The target was a type II toxin-antitoxin system RelE family toxin from Deinococcus.

Target sequence: MTGPQATGPYQVNLTPKAVEMLEAVTDRREREALLERIEALAADPELQGKALLGELRGHRSVRAVGQRYRIVYRVIRDEVVVLVIGVGRRREGNRRDVYAQIERLDADEREK

Starting antibody Fv, numbered sequentially along each chain: VH: EVQLLESGGGLVQPGGSLRLSCAASGFTLGTYTMNWVRQAPGKGLEWVSSISIIGGKIYYADSVKGRFTISRDNSKNTLYLQMNSLRAEDTAVYYCAGSNLQKQLIVWGQGTTVTVSS VL: DIQMTQSPSSLSASVGDRVTITCRSSQRIGNRLNWYQQKPGKAPKLLIFVASRLQSGVPSRFRGSGSETDFTLTISGLQPEDSATYYCQQAYSSLLTFGGGTKVEIK

All structures and binding outcomes here were predicted in silico, with a model's assessment of the interface standing in for measurement.

## Candidate 1

Three substitutions were combined: heavy-chain T to H at position 31, heavy-chain L to M at position 101, and light-chain N to F at position 31. T31 had rested against target L14, T15 and P16, L101 against target V12, L35, I38 and E39, and N31 had grazed target G8 and P9. The candidate was far inferior by the score. No reliable pose emerged, and the cause could not be traced to one substitution.

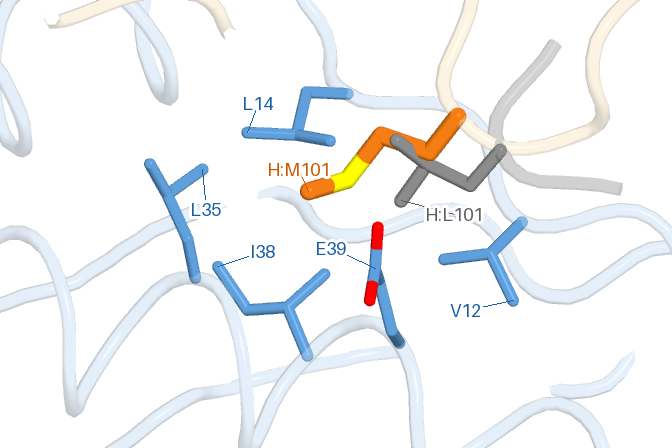
Heavy-chain L to M at position 101 near target V12, L35, I38 and E39, with the old side chain gray, the new one orange and target residues blue. Here and below, any dashes link polar atoms that lie close in one sampled model; the description keeps to bonds found in a majority of the models.

## Candidate 2

In CDR-H2, G was changed to K at position 55, where glycine had made no lasting target contact. This was predicted to strengthen binding, and the candidate became the parent sequence. The lysine lay against target R31 despite their like charges, while heavy-chain I54 gained target V19 and L35, and heavy-chain Q102 hydrogen-bonded to the backbone of target Y10. These additions probably outweighed the repulsion and the loss of contacts with target E39 and A42.

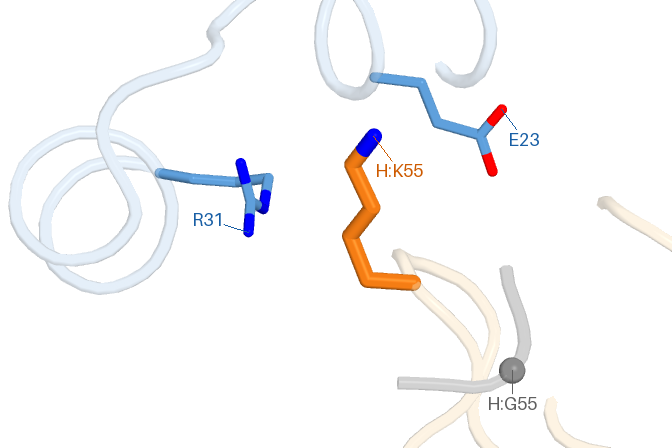
Heavy-chain G to K at position 55 near target E23 and R31, with the old binder overlaid on the new pose.

## Candidate 3

Light-chain F49, a framework residue lying against target Q11, was replaced by G. The candidate underperformed in silico. Glycine made no stable contact, and heavy-chain L101 and Q102 lost their hold on target L35 and Y10, respectively. The aromatic ring may therefore have supported the neighboring CDR-H3 as well as covering the target.

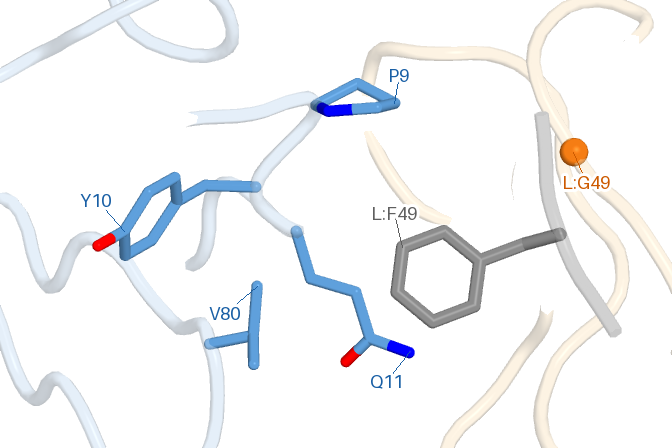
Light-chain F to G at position 49 near target P9, Y10, Q11 and V80.

## Candidate 4

The substitution was light-chain S to Y at position 56, a CDR-L2 site then without steady target contact. Predicted binding was essentially unchanged, and the parent sequence was retained. The tyrosine reached target D78 and E79, but a ring against these acidic side chains apparently added little.

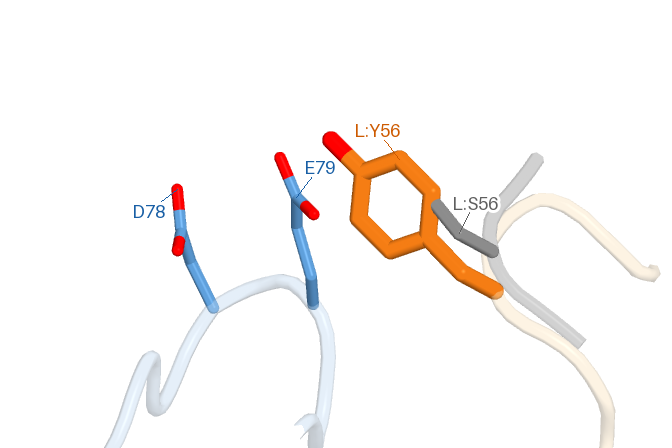
Light-chain S to Y at position 56 near target D78 and E79.

## Candidate 5

This candidate combined heavy-chain G to D at position 26, heavy-chain I to Y at position 54, and light-chain S to R at position 56. Only I54 had engaged the target, nestling among its helical residues V19, L22, E23, R31 and L35. Binding was predicted to weaken greatly, and no dependable pose was obtained. Tyrosine may have been too bulky for that site, although the other substitutions could have contributed.

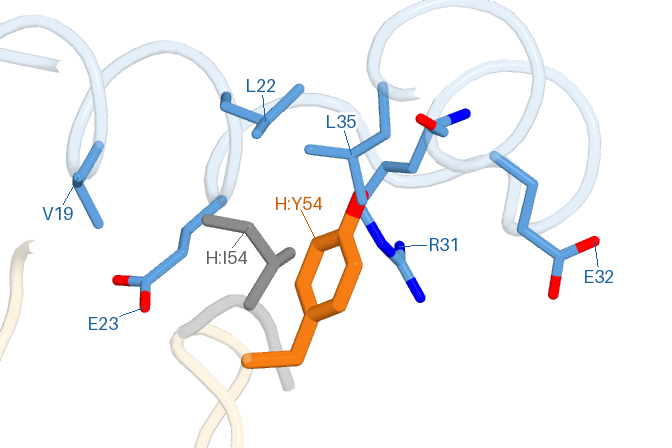
Heavy-chain I to Y at position 54 near target V19, L22, E23, R31 and L35.

## Candidate 6

Heavy-chain I to M at position 53 accompanied light-chain R to K at position 32 and V to I at position 50. I53 had contacted target L14 and V19, R32 had formed a salt bridge with target E39, and V50 had met target P9. The combination outperformed the parent sequence in silico and replaced it.

M53 only brushed the target, K32 lost the salt bridge, and I50 stayed on P9. The benefit perhaps arose nearby: heavy-chain K55 gained a backbone hydrogen bond to target E23, heavy-chain N100 bonded to target N13, and light-chain F49 reached target Y10. No single substitution could be credited.

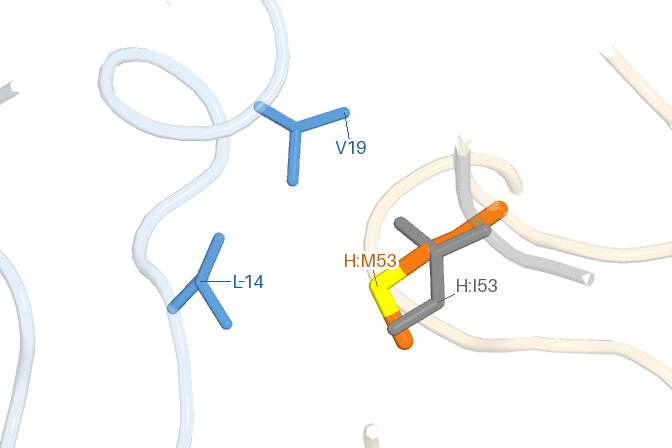
Heavy-chain I to M at position 53 near target L14 and V19.

## Candidate 7

The heavy chain received K to F at position 55, Q to S at position 102, and Q to R at position 104. K55 by now formed a salt bridge with target E23, Q102 hydrogen-bonded to the backbone of target Y10 and V12, and Q104 lightly touched target Q11. The result was markedly inferior by the score.

F55 kept the backbone bond to E23 but could not pair with its charge. S102 and R104 both engaged target E39, through a hydrogen bond and a salt bridge. These contacts seemingly did not replace those lost at E23 and along target residues 10 to 12.

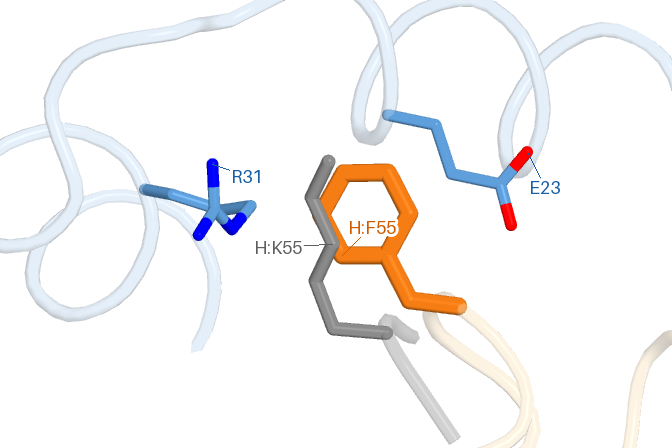
Heavy-chain K to F at position 55 near target E23 and R31.

## Candidate 8

In CDR-H3, I was changed to Q at position 106, where isoleucine had only skimmed target Q11 and N13. The candidate was superior by the score and was carried forward as the parent sequence. Glutamine hydrogen-bonded to both residues, its amide probably suiting this polar face of the strand better than a hydrocarbon. Further bonds to the target backbone appeared, from heavy-chain N100 to V12, light-chain R53 to G8, and light-chain S56 to D78.

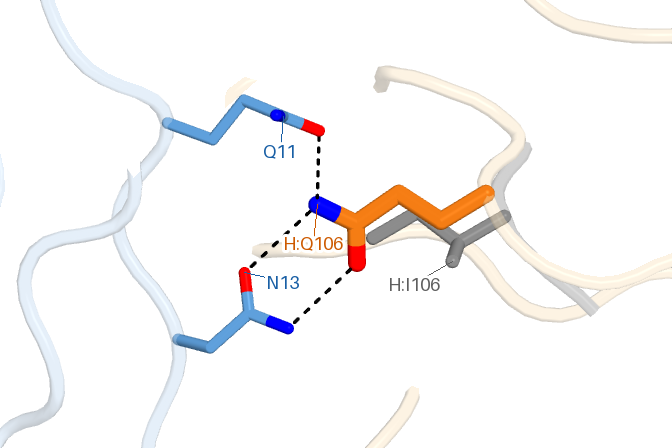
Heavy-chain I to Q at position 106 near target Q11 and N13.

## Candidate 9

Heavy-chain L101, lodged against target L14, L35 and E39, was replaced by S. Predicted binding weakened sharply. Serine held no contact, the pose shifted, and the salt bridge to target E23 and the bonds to target G8 and D78 disappeared. Leucine had probably anchored CDR-H3 between strand and helix, a largely nonpolar space that a small hydroxyl side chain could not fill.

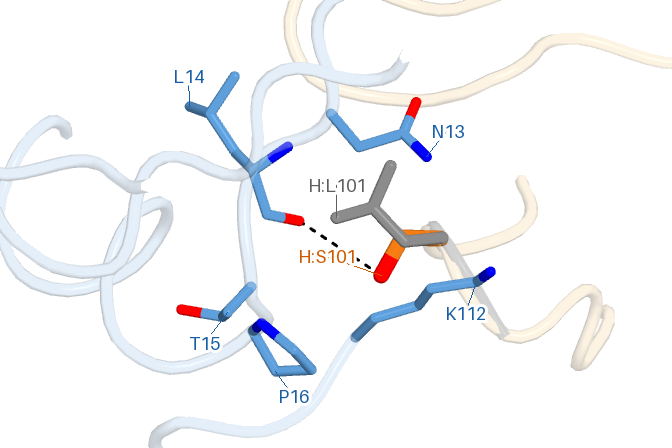
Heavy-chain L to S at position 101 near target N13, L14, T15 and P16, with the old binder overlaid on the new pose.

## Candidate 10

Heavy-chain Q to N at position 104 shortened a CDR-H3 side chain that had made only glancing contact with target Q11. The candidate underperformed its parent in silico. Asparagine nevertheless gained a hydrogen bond to Q11, so the contacts did not explain the result.

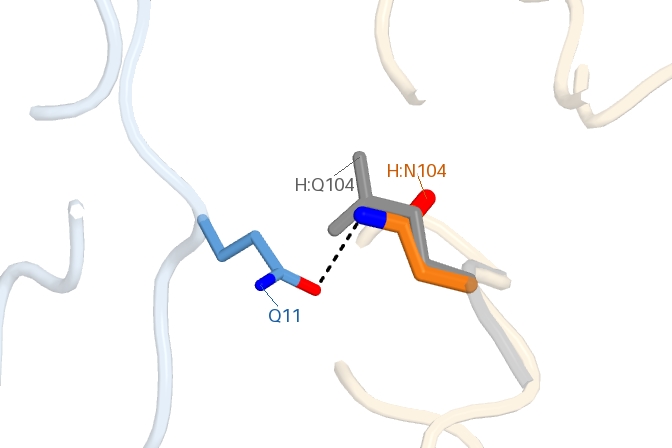
Heavy-chain Q to N at position 104 near target Q11.

## Candidate 11

Three positions reverted to their starting residues: heavy-chain K to G at position 55, heavy-chain Q to I at position 106, and light-chain I to V at position 50. The parent residues had engaged target E23 and R31, target Q11 and N13, and target P9, respectively. Binding was predicted to weaken substantially. V50 still met P9, but G55 and I106 made no steady contacts, and bonds to the backbone of target Y10 and V12 were lost. Removing the two polar side chains was the likeliest cause.

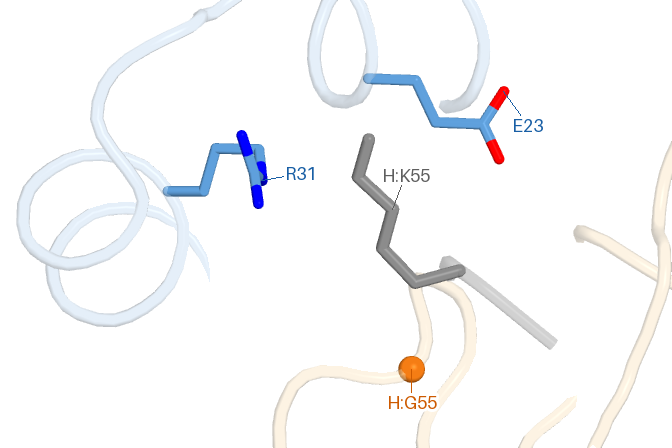
Heavy-chain K to G at position 55 near target E23 and R31.

## Candidate 12

The substitutions were heavy-chain M to N at position 53, heavy-chain Q to G at position 106, and light-chain A to G at position 91. M53 had brushed target L14, V19 and E23, Q106 had bonded to target Q11 and N13, and A91 had no regular partner. This candidate was inferior by a wide margin on the score. N53 remained peripheral, neither glycine engaged the target, and heavy-chain T28 and T31 left target P16. Loss of the Q106 amide plausibly contributed, though it was not isolated here.

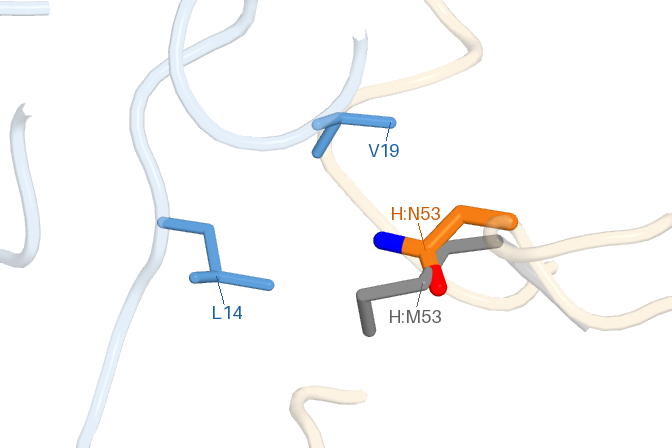
Heavy-chain M to N at position 53 near target L14 and V19.

## Candidate 13

Heavy-chain K to G at position 55 was tested alone, removing the side chain that paired with target E23 and lay against target R31. The candidate heavily underperformed in silico. Glycine made no contact, and although heavy-chain K57 gained a salt bridge with target E36, CDR-H3 lost hydrogen bonds to target Y10, Q11 and V12. The lysine thus appeared to help position the binder well beyond its own loop.

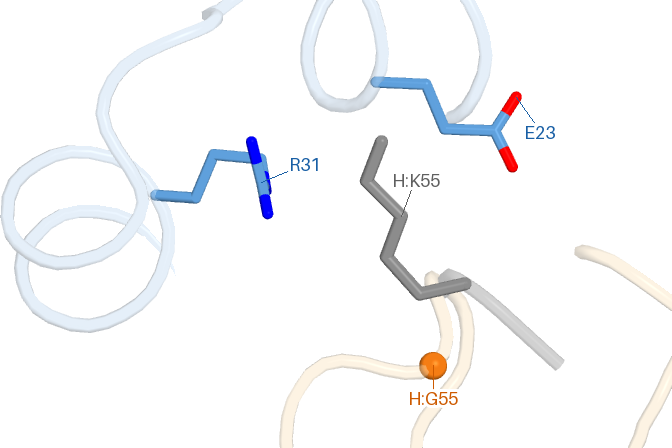
Heavy-chain K to G at position 55, as a single substitution, near target E23 and R31.

## Candidate 14

Heavy-chain Q102, which bonded to the backbone of target Y10 and V12 and lay along target Q11, was changed to I. The candidate proved far inferior by the score and yielded no credible pose. An isoleucine side chain cannot form hydrogen bonds, which probably left those backbone groups without a partner.

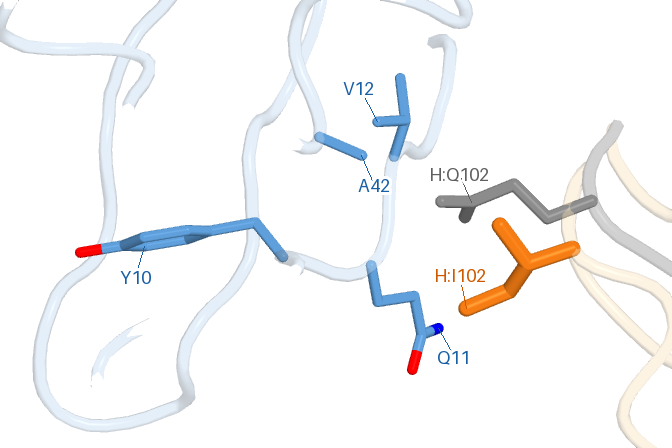
Heavy-chain Q to I at position 102 near target Y10, Q11, V12 and A42.

## Candidate 15

Heavy-chain L to R at position 101 and Q to N at position 104 were joined by light-chain S to I at position 56. L101 had contacted target L14, L35 and E39, Q104 had grazed target Q11, and S56 had bonded to the backbone of target D78 beside E79. The model predicted much weaker binding.

R101 retained only L35 and formed no salt bridge with E39. N104 again bonded to Q11, and I56 touched E79 but lost the bond to D78. A charge at the nonpolar anchor was a likely penalty, but asparagine at 104 had also been unfavorable alone.

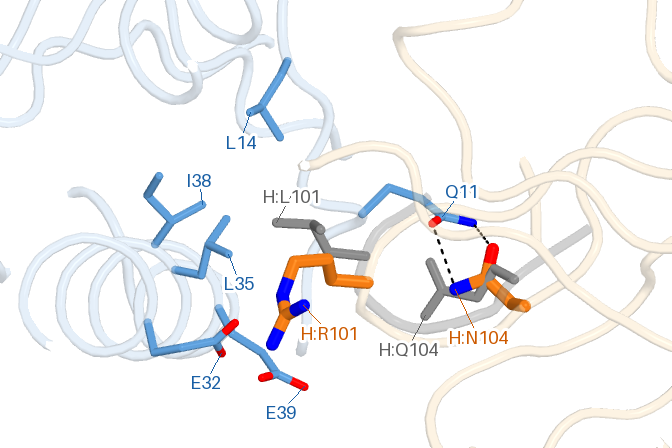
Heavy-chain L to R at position 101 and Q to N at position 104 near target Q11, L14, L35 and E39.

## Candidate 16

In CDR-H3, N to L at position 100 replaced a residue that hydrogen-bonded to target N13 and the backbone of target V12. This was predicted to weaken binding severely, and the pose became uncertain. Leucine is similar in size but lacks the amide, suggesting that the site depended on hydrogen bonding more than on bulk.

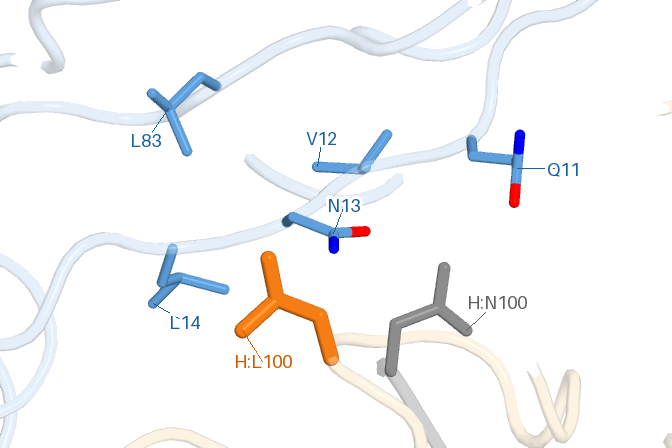
Heavy-chain N to L at position 100 near target Q11, V12, N13 and L14, with the variant overlaid on the earlier design's pose.

## Requirements of the interface

Candidate 8 was the best design overall, far superior to the starting antibody by the score and with a confidently predicted interface. It carried heavy-chain M53, K55 and Q106 and light-chain K32 and I50.

Its sequence was: VH: EVQLLESGGGLVQPGGSLRLSCAASGFTLGTYTMNWVRQAPGKGLEWVSSISMIKGKIYYADSVKGRFTISRDNSKNTLYLQMNSLRAEDTAVYYCAGSNLQKQLQVWGQGTTVTVSS VL: DIQMTQSPSSLSASVGDRVTITCRSSQRIGNKLNWYQQKPGKAPKLLIFIASRLQSGVPSRFRGSGSETDFTLTISGLQPEDSATYYCQQAYSSLLTFGGGTKVEIK

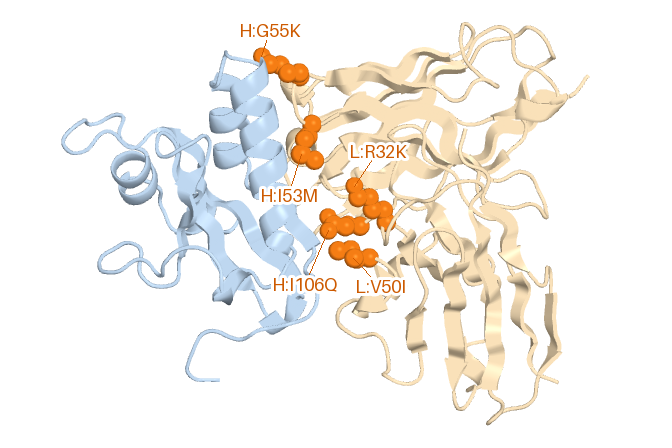
The whole final complex, with the target pale blue, the binder pale orange and side chains that differ from the start as orange spheres.

The predictions favored a binder that met target residues 10 to 13 with amide side chains, supplied by heavy-chain N100, Q102 and Q106. Beside these, they favored leucine at heavy-chain 101 against target L14 and L35, and lysine at heavy-chain 55 opposite target E23. Heavy-chain I54 covered target V19, L22 and L35, although it was never varied alone. On the light chain, the ring of F49 was preferred to glycine, while I50, R53 and S56 extended the interface over target G8, P9 and D78 to V80.

The predictions disfavored replacing any of the three amides with a nonpolar residue, putting a small polar or charged residue at heavy-chain 101, removing the lysine at heavy-chain 55, and shortening heavy-chain Q104. An added contact did not in itself improve predicted binding, and the favored designs were those that kept the hydrogen bonds along the target strand together with the nonpolar anchor beside it.